The site on this bacterial thioredoxin fold domain-containing protein poses a mixed chemical problem. A helix presents glutamates and lysine alongside methionine and histidine, while the neighbouring strands offer mostly nonpolar side chains. A binder has to cover the greasy parts without stranding the charges.

Target sequence: MVTMIDFGADTCIPCKMMKPILEELHMEYKGKAAIVYVDIRGRSDIPQKYRLRGIPTQVFYDTSGKEVYRHVGFMDKASVEKQLQDMGVRK

Starting antibody Fv: VH: EVQLVQSGAEVKKPGESLKISCKGSGYSFTNYFIGWVRQMPGKGLEWMGIIYPRGSITRYSPSFQGQVTISADKSITTAYLQWSSLKASDTAMYYCARQPILSGIGLDYWGQGTLVTVSS VL: DIVMTQTPLSSPVTLGQPASISCRSSQSLVLPLDFTFLSWLQQRPGQPPRLLIYKASSRFSGVPDRFSGSGAGTDFTLKISRVEAEDVGVYYCMQDLAIPSTFGGGTKVEIK

Folding the sequences together gives this model.
């Protein structure tokens, strides 16, 4: 299943702005694409392992689990939906 | 402490309408999904659907789409399950359950259940 | 729909002995970063279900450590290391990857 993971922290302002977008996308795309949030607070291993240059970061995986795109910073709902659509996901 | 308190048992006749409730407390209601699950007498669990109260977005199991309506009233932290015309086959226990969003935890806290009996 | 197949249907067990419950999904429940949308629920007689295990292997708050979950892909296991009288009930696996979410058929654990 096409998957988007948002890496963030609840203390980060643009990450807080992402949360309502992620919650809507999770409900709307359930069964079509997986929308996941990972809080990196207290997890220094995660930014290093996934080579994060900042938060929030959205990483997009195809159906084989391969990373195909990533975006650093706030990503509005329309931009996320366009990326999912470009990956063959329909609502 | 997190609690989901459901409305009391119902005895109804076929063709009657019904709206049962699930009141959440002890947490931020709009930050969690609420799901509804049916359990027919002596049977397993069946997922009916789920609501995101903040966005007023609802998703249904294909088996229940068009058969029930799921809704929520954020101002009183309450979710609802309703039928416009009950059938005898709707006789079952109905549970609401909370689901954390974006976390993969599943249905973490459950209501006590509402028994609905539909008979002529 | 993702079909969840549980075995056994019934597990009579002697107090203090282990129990093992298997769940197989018709599709992989594992996402990138090892997110696994598989949970285990317990329903004691006359009670609502309660969450035991989420993400295949994580114990929910207040769940005794005699309960453990394992597995990946399509094959998952719930183990009770030493069954106690309070463990009598029906156990369900559940996937939350796709709509509809689906449950296994249940496994009744009972004392023999």
């Amino acid at each position: 299943m096409v998957t988007m993971i948002d890496f963030g922290a609840d203390t980060c302002i643009p990450c807080k702005m992402m949360k309502p977008i992620l919650e809507e996308l999770h409900m709307e795309y359930k069964g079509k694409a997986a929308i996941v949030y990972v809080d990196i607070r207290g997890r220094s291993d995660i930014p290093q392992k996934y080579r994060l240059r900042g938060i929030p970061t959205q990483v997009f995986y195809d159906t084989s689990g391969k990373e195909v795109y990533r975006h650093v910073g706030f990503m509005d709902k329309a931009s996320v939906e366009k990326q999912l659509q470009d990956m063959g996901v329909r609502k | 402490e997190v609690q989901l308190v459901q409305s009391g048992a119902e005895v109804k006749k076929p063709g009657e309408s019904l709206k049962i409730s699930c009141k959440g407390s002890g947490y931020s209601f709009t930050n969690y999904f609420i799901g509804w699950v049916r359990q027919m007498p002596g049977k397993g669990l069946e997922w009916m659907g789920i609501i995101y109260p903040r966005g007023s977005i609802t998703r249904y199991s294909p088996s229940f789409q068009g058969q029930v309506t799921i809704s929520a009233d954020k101002s009183i932290t309450t979710a609802y399950l309703q039928w416009s015309s009950l059938k005898a086959s709707d006789t079952a226990m109905y549970y609401c359950a909370r689901q954390p969003i974006l976390s993969g935890i599943g249905l973490d806290y459950w209501g006590q259940g509402t028994l609905v009996t539909v008979s002529s | 729909d993702i079909v969840m197949t549980q075995t056994p249907l019934s597990s009579p067990v002697t107090l203090g002995q282990p129990a093992s419950i298997s769940c197989r999904s018709s599709q992989s429940l594992v996402l990138p970063l090892d997110f696994t949308f598989l949970s285990w629920l317990q329903q004691r007689p006359g009670q609502p279900p309660r969450l035991l295990i989420y993400k295949a292997s994580s114990r929910f708050s207040g769940v005794p450590d005699r309960f453990s979950g394992s597995g990946a892909g399509t094959d998952f296991t719930l183990k009770i290391s030493r069954v106690e009288a309070e463990d009598v009930g029906v156990y369900y696996c559940m996937q939350d990857l796709a709509i509809p979410s689906t449950f296994g058929g249940g496994t009744k654990v009972e004392i023999k």

H: and L: mark the binder's heavy and light chains, and unprefixed residues belong to the target. Numbering is sequential along each chain. All structures and binding effects here come from computation, not measurement. Each variant is made from, and compared with, the baseline, meaning the best design so far.

## Variant 1: H:Ile105

The mutation H:isoleucine 105 to serine alters a CDR-H3 residue with no lasting target contact. With it, the binder is predicted to bind about as tightly. Serine also stays off the target, which may explain the tolerance, although hydrogen bonds from H:Arg59 to Lys30 and H:Leu102 to His26 disappear.

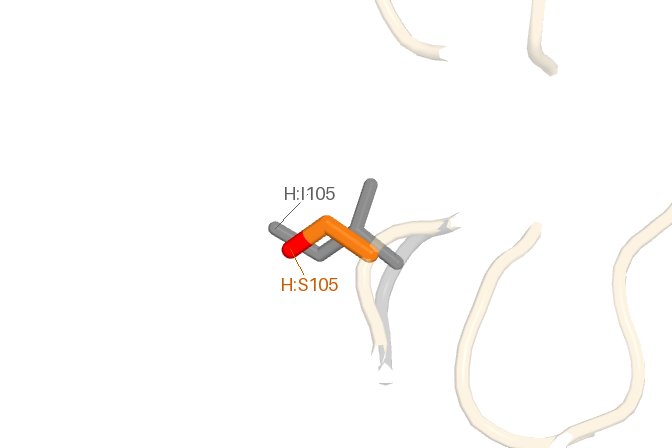
H:isoleucine 105 to serine, with the old side chain gray and the new one orange; target residues, blue in close-ups, are too distant to appear. The close-ups each come from a single predicted structure, whose polar contacts are dashed; the text follows the consensus of the predictions, so the two can differ.

## Variant 2: H:Ile57

H:isoleucine 57 to leucine reshapes a CDR-H2 side chain resting on Met27 and Glu28. Predicted affinity is similar to the baseline's, and isoleucine stays. Leucine keeps Met27 but lets go of Glu28, suggesting that nonpolar contact with this glutamate is worth little.

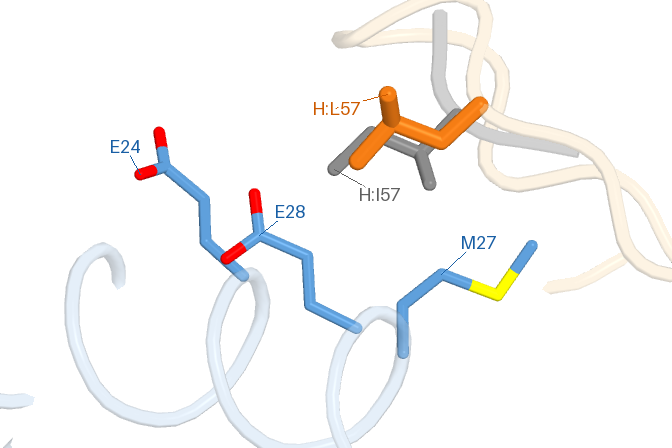
H:isoleucine 57 to leucine, beside Glu24, Met27 and Glu28.

## Variant 3: H:Leu102

H:leucine 102 to phenylalanine enlarges a CDR-H3 residue lodged between the helix (Lys19, Leu22, Glu23, His26) and a strand (Ile35, Tyr37). Its backbone hydrogen-bonds to His26 and to the backbone of Tyr37. The modelled complex appears less stable than the baseline. Those bonds go, as do the Lys19 and Ile35 contacts, so the ring probably keeps the loop from seating fully.

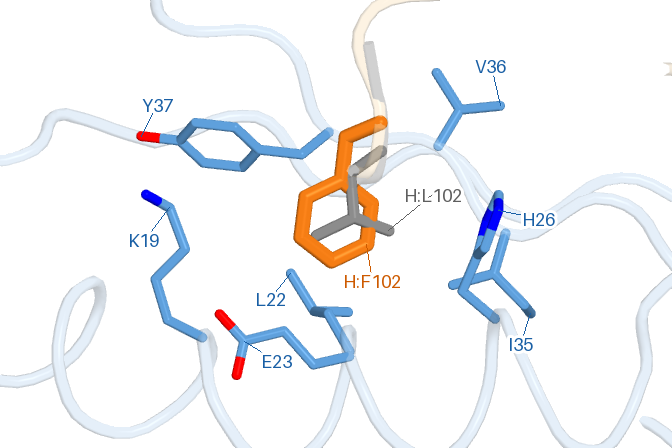
H:leucine 102 to phenylalanine, among Leu22, His26, Ile35 and Tyr37.

## Variant 4: H:Leu102 and L:Phe37

H:leucine 102 to tyrosine, in that same groove, comes with L:phenylalanine 37 to tryptophan, at a CDR-L1 position that grazes Val36. The predicted outcome is a large loss of binding. No reliable pose emerges, so new contacts are unknown. Both side chains grow and crowding is plausible, but neither mutation can be blamed alone.

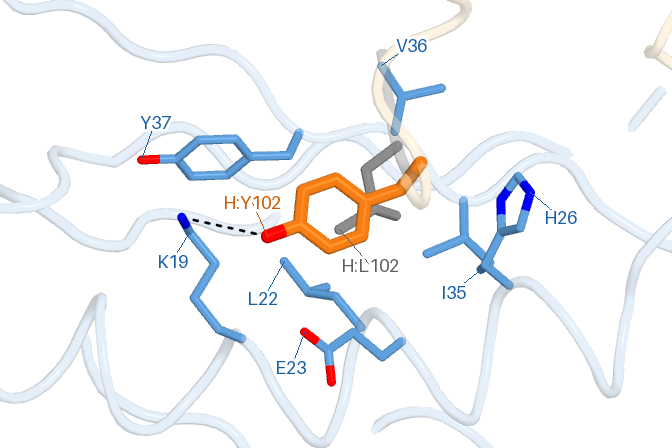
H:leucine 102 to tyrosine, with Leu22, His26, Ile35 and Tyr37.

## Variant 5: H:Ile57

H:isoleucine 57 to glutamine puts an amide where isoleucine meets Met27 and Glu28. With it in place, the binder is expected to bind better, and this becomes the baseline. Glutamine lies against Met27 without a new hydrogen bond, so the contacts do not explain the gain. A polar tip may simply suit these acidic surroundings.

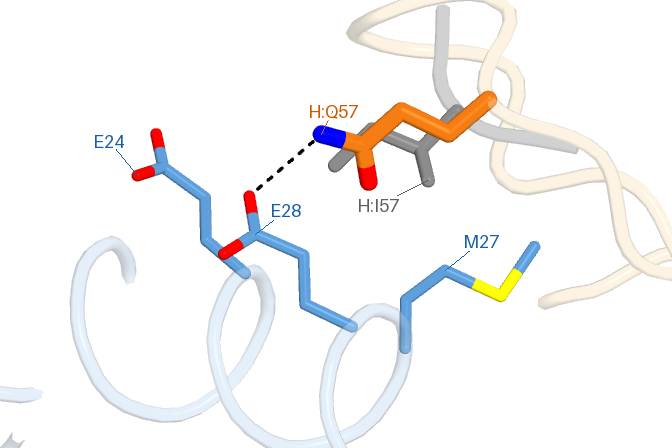
H:isoleucine 57 to glutamine, near Glu24, Met27 and Glu28.

## Variant 6: H:Thr58 and H:Leu102

H:threonine 58 to leucine changes a CDR-H2 residue that brushes Met27, while H:leucine 102 to valine shortens the side chain between helix and strand. Computed binding falls far below the baseline, and the binder cannot be placed with confidence. Valine may underfill the groove, though its effect cannot be separated from that of H:Leu58.

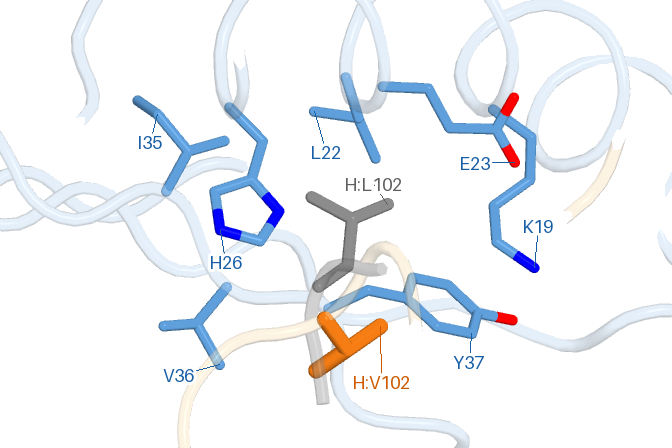
H:leucine 102 to valine, laid onto the earlier design's pose, with Leu22, His26, Ile35 and Tyr37.

## Variant 7: H:Leu102

H:leucine 102 to isoleucine keeps the groove residue's size but moves its branch. The binder is predicted to bind less tightly. The backbone bond to Tyr37 survives, but the His26 bond and the contacts with Glu23 and Ile35 do not. The groove seems to select for leucine's shape as well as its hydrophobicity.

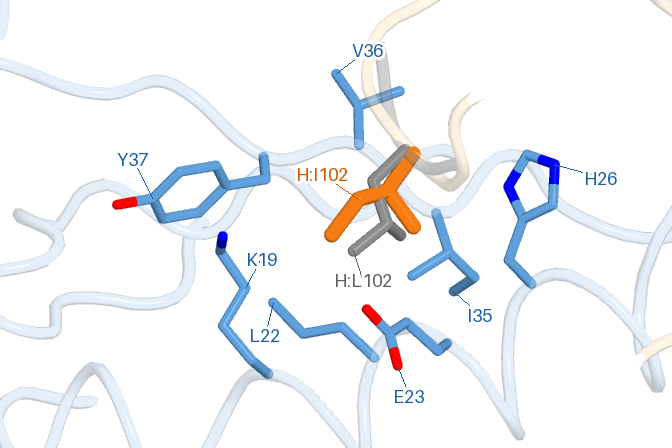
H:leucine 102 to isoleucine, among Glu23, His26, Ile35 and Tyr37.

## Variant 8: L:Leu33

L:leucine 33 to isoleucine alters a CDR-L1 residue covering Ile5, Phe7 and Tyr50. Predicted affinity is similar, so the baseline stands. Isoleucine keeps Ile5 and trades the others for Tyr61, while L:Pro32 picks up Gly65. These exchanges may roughly cancel.

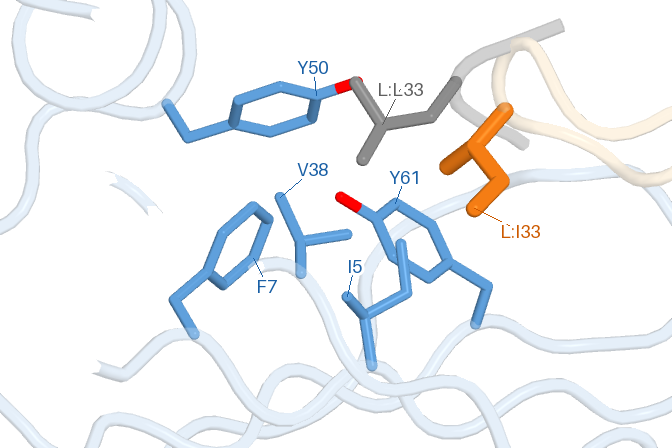
L:leucine 33 to isoleucine, with Ile5, Phe7, Val38, Tyr50 and Tyr61.

## Variant 9: L:Leu31

L:leucine 31 to valine trims a CDR-L1 side chain lying against Ala34. The modelled complex appears more stable, and valine is carried forward. It touches Thr3 as well as Ala34, suggesting that a compact side chain fits more closely against the strands.

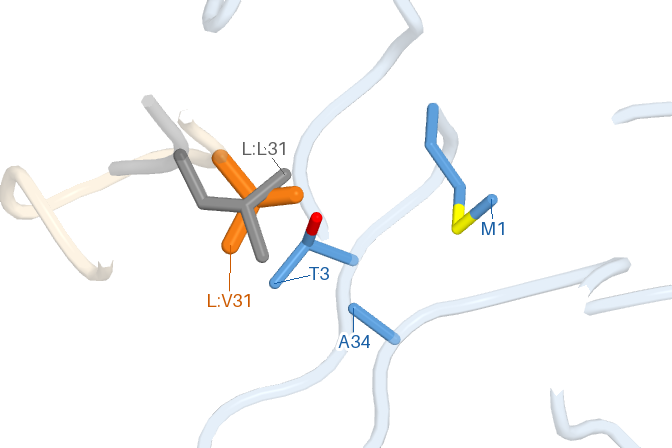
L:leucine 31 to valine, beside Met1, Thr3 and Ala34.

## Variant 10: L:Leu33

L:leucine 33 to isoleucine recurs, now alongside L:Val31, with leucine still on Ile5, Phe7 and Tyr50. The predicted outcome is essentially no change, and leucine stays. This time isoleucine keeps the same partners, so this nonpolar patch seems to accept either isomer.

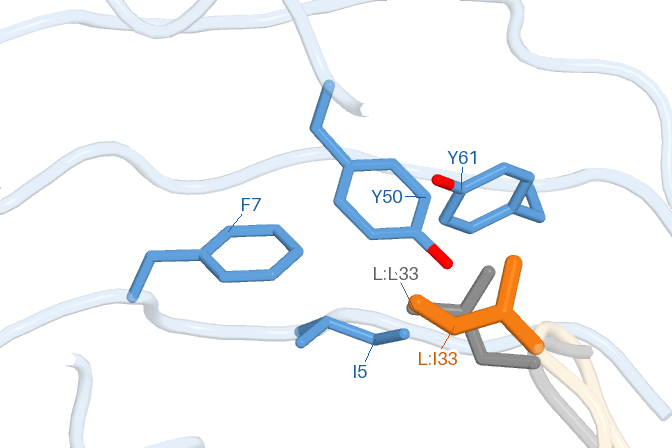
L:leucine 33 to isoleucine, near Ile5, Phe7, Tyr50 and Tyr61.

## Variant 11: H:Phe33 and L:Val31

H:phenylalanine 33 to serine removes a CDR-H1 ring from His26 and Met27, and L:valine 31 to glutamine lengthens the residue on Thr3 and Ala34. The binder is expected to bind far worse. Serine makes no steady contact, H:Ile50 loses Met27 and H:Tyr52 loses Glu23. Glutamine shifts to Met1 and hydrogen-bonds to its backbone. Both chains lose packing, so either mutation could contribute.

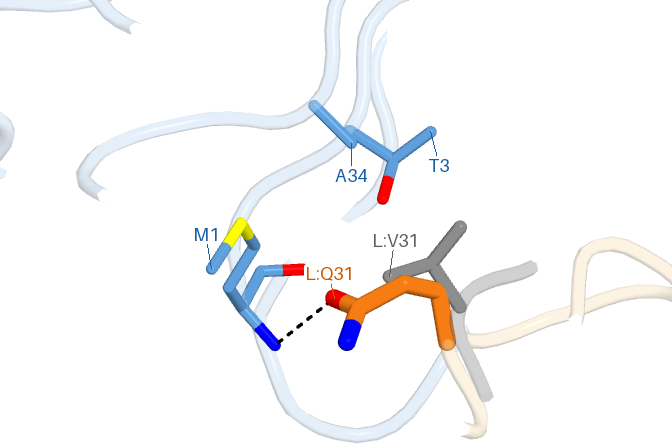
L:valine 31 to glutamine, with Met1, Thr3 and Ala34.

## Variant 12: H:Gly104 and L:Ile99

H:glycine 104 to proline changes a CDR-H3 residue with no persistent target contact, and L:isoleucine 99 to valine shortens a CDR-L3 residue against Lys30. Computed binding shows a gain, and both mutations join the baseline. Valine still meets Lys30 and proline stays off the target, leaving the gain unexplained by contacts. Proline might stiffen the loop, but neither mutation is tested alone.

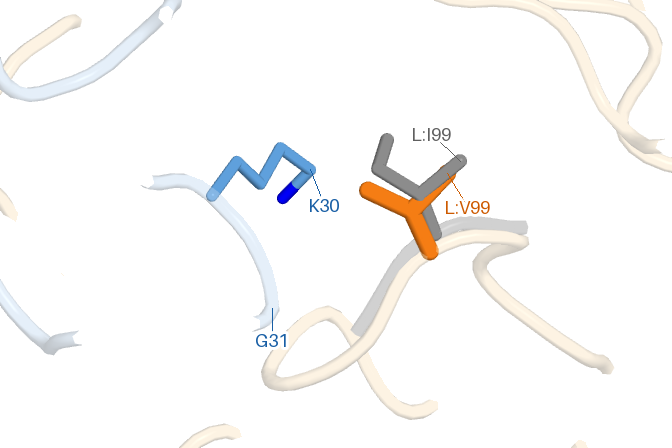
L:isoleucine 99 to valine, beside Lys30 and Gly31.

## Variant 13: L:Leu97

L:leucine 97 to tyrosine places an aromatic ring where CDR-L3 touches Met1. The binder is predicted to bind less tightly. Tyrosine keeps that contact and hydrogen-bonds to the Met1 backbone, but L:Phe35 loses Ile5 and the L:Asp96 backbone loses its bond to Lys30. Accommodating the ring apparently costs more than the new bond returns.

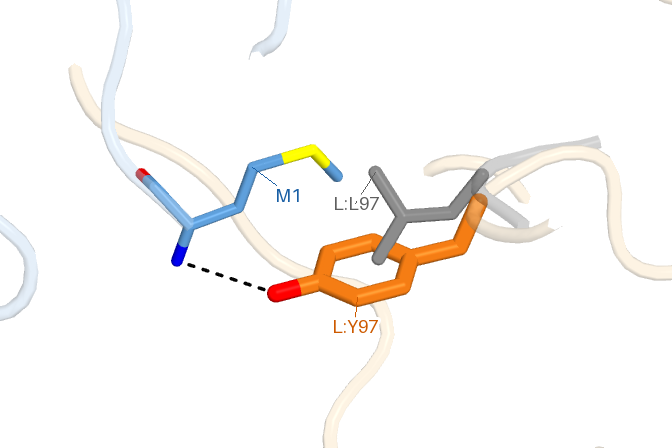
L:leucine 97 to tyrosine, next to Met1.

## Variant 14: H:Phe33 and H:Gln57

H:phenylalanine 33 to proline replaces the ring on His26 and Met27, and H:glutamine 57 to leucine changes a residue now only skimming Glu24, Met27 and Glu28. Predicted affinity is lower. Leucine rests on Met27, but proline has no steady contact, H:Ile50 loses Met27 and Lys30, and H:Tyr52 loses its Glu23 bond. New bonds to His26 from H:Tyr52 and the H:Ile101 backbone seem not to compensate. Each mutation's share is unknown.

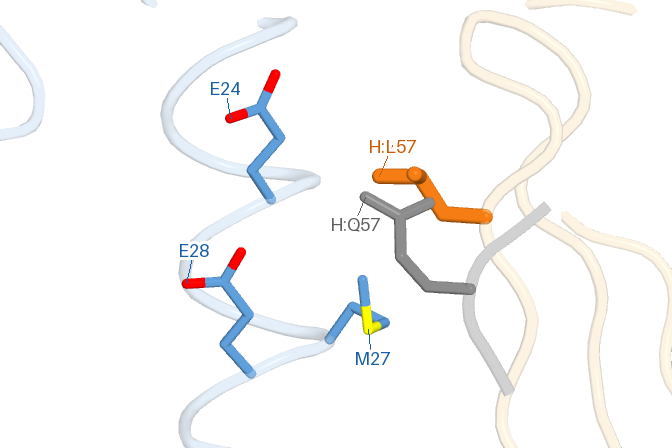
H:glutamine 57 to leucine, with Glu24, Met27 and Glu28.

## Variant 15: L:Val31

L:valine 31 to phenylalanine enlarges a residue that, in this baseline, sits on Ala34. The modelled complex appears far less stable. The ring moves to Met1, while L:Leu33 loses Phe7, L:Phe35 loses Val38 and the L:Asp96 backbone bond to Lys30 breaks. Bulk here probably displaces the surrounding light-chain loops.

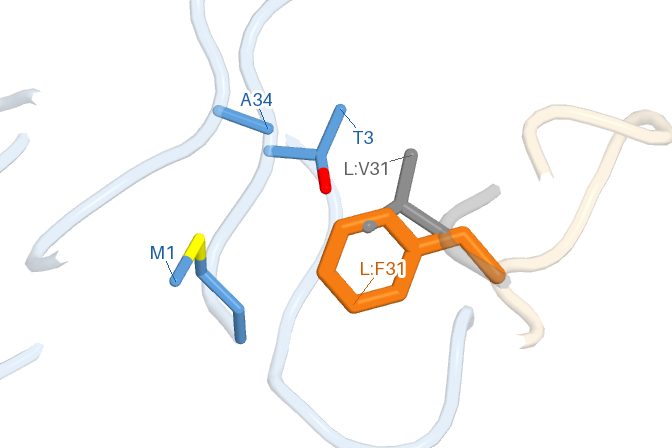
L:valine 31 to phenylalanine, near Met1, Thr3 and Ala34.

## Variant 16: L:Val31

L:valine 31 to leucine restores the starting residue at the Ala34 contact. The predicted outcome is a loss of binding. Leucine only grazes Met1, Thr3 and Ala34, supporting the inference that a longer side chain fits this spot less snugly.

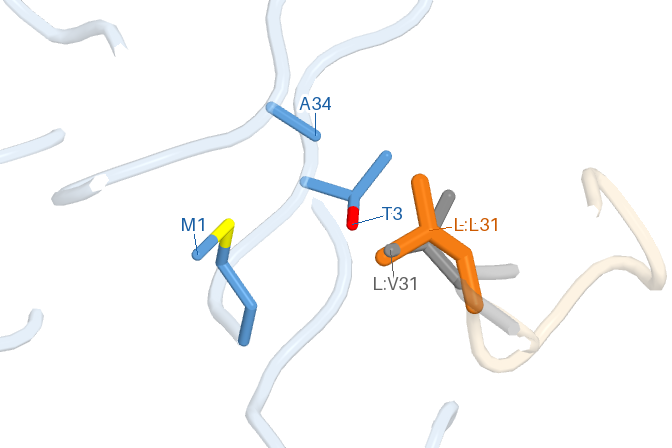
L:valine 31 to leucine, beside Met1, Thr3 and Ala34.

## Variant 17: L:Phe37

L:phenylalanine 37 to valine removes a ring in light contact with Ala34 and Val36. The binder is expected to bind far worse. Valine has no lasting target contact, L:Val31 loses Ala34, L:Phe35 loses Ile5 and the L:Asp96 backbone bond to Lys30 goes. The ring probably braces its neighbours, despite hardly touching the target itself.

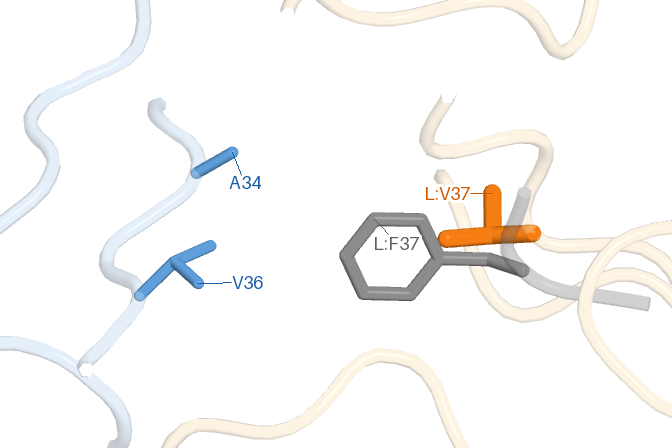
L:phenylalanine 37 to valine, with Ala34 and Val36.

## What the predictions favor

The best design is variant 12, which is predicted to bind far better than the start. It carries H:Gln57, H:Pro104, L:Val31 and L:Val99.

Final sequence: VH: EVQLVQSGAEVKKPGESLKISCKGSGYSFTNYFIGWVRQMPGKGLEWMGIIYPRGSQTRYSPSFQGQVTISADKSITTAYLQWSSLKASDTAMYYCARQPILSPIGLDYWGQGTLVTVSS VL: DIVMTQTPLSSPVTLGQPASISCRSSQSLVVPLDFTFLSWLQQRPGQPPRLLIYKASSRFSGVPDRFSGSGAGTDFTLKISRVEAEDVGVYYCMQDLAVPSTFGGGTKVEIK

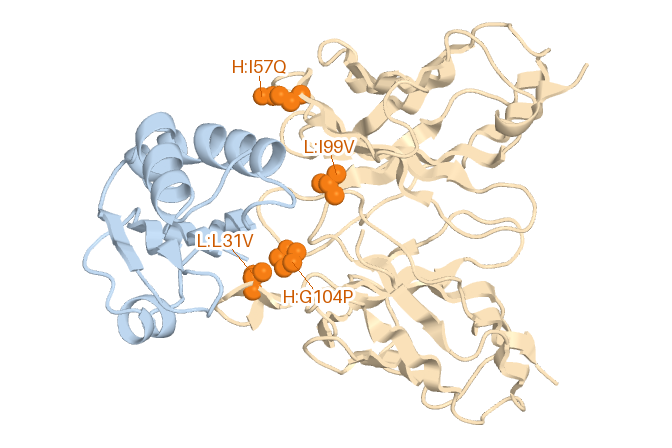
The whole final complex, with the target pale blue, the binder pale orange and side chains that differ from the start as orange spheres.

Between helix and strand, the predictions favor H:Leu102, with its backbone bonded to His26 and Tyr37. Along the helix, they favor keeping H:Phe33 over His26 and Met27, although it is only replaced in paired mutations, and polar glutamine over isoleucine at H:57. H:Tyr52 and H:Arg54 engage Glu23, H:Arg59 bonds to the target backbone, and L:Asp96 forms a salt bridge with Lys30, though none of these is varied.

On the strand side, the predictions favor nonpolar residues of fitting size: compact valine at L:31, leucine or isoleucine at L:33, and a supporting phenylalanine at L:37. H:Pro104 and L:Val99 are favored as a pair. The predictions argue against replacing H:Leu102, even with its isomer, adding bulk at L:31 or L:97, shrinking L:Phe37, or giving up packing for a hydrogen bond to Met1.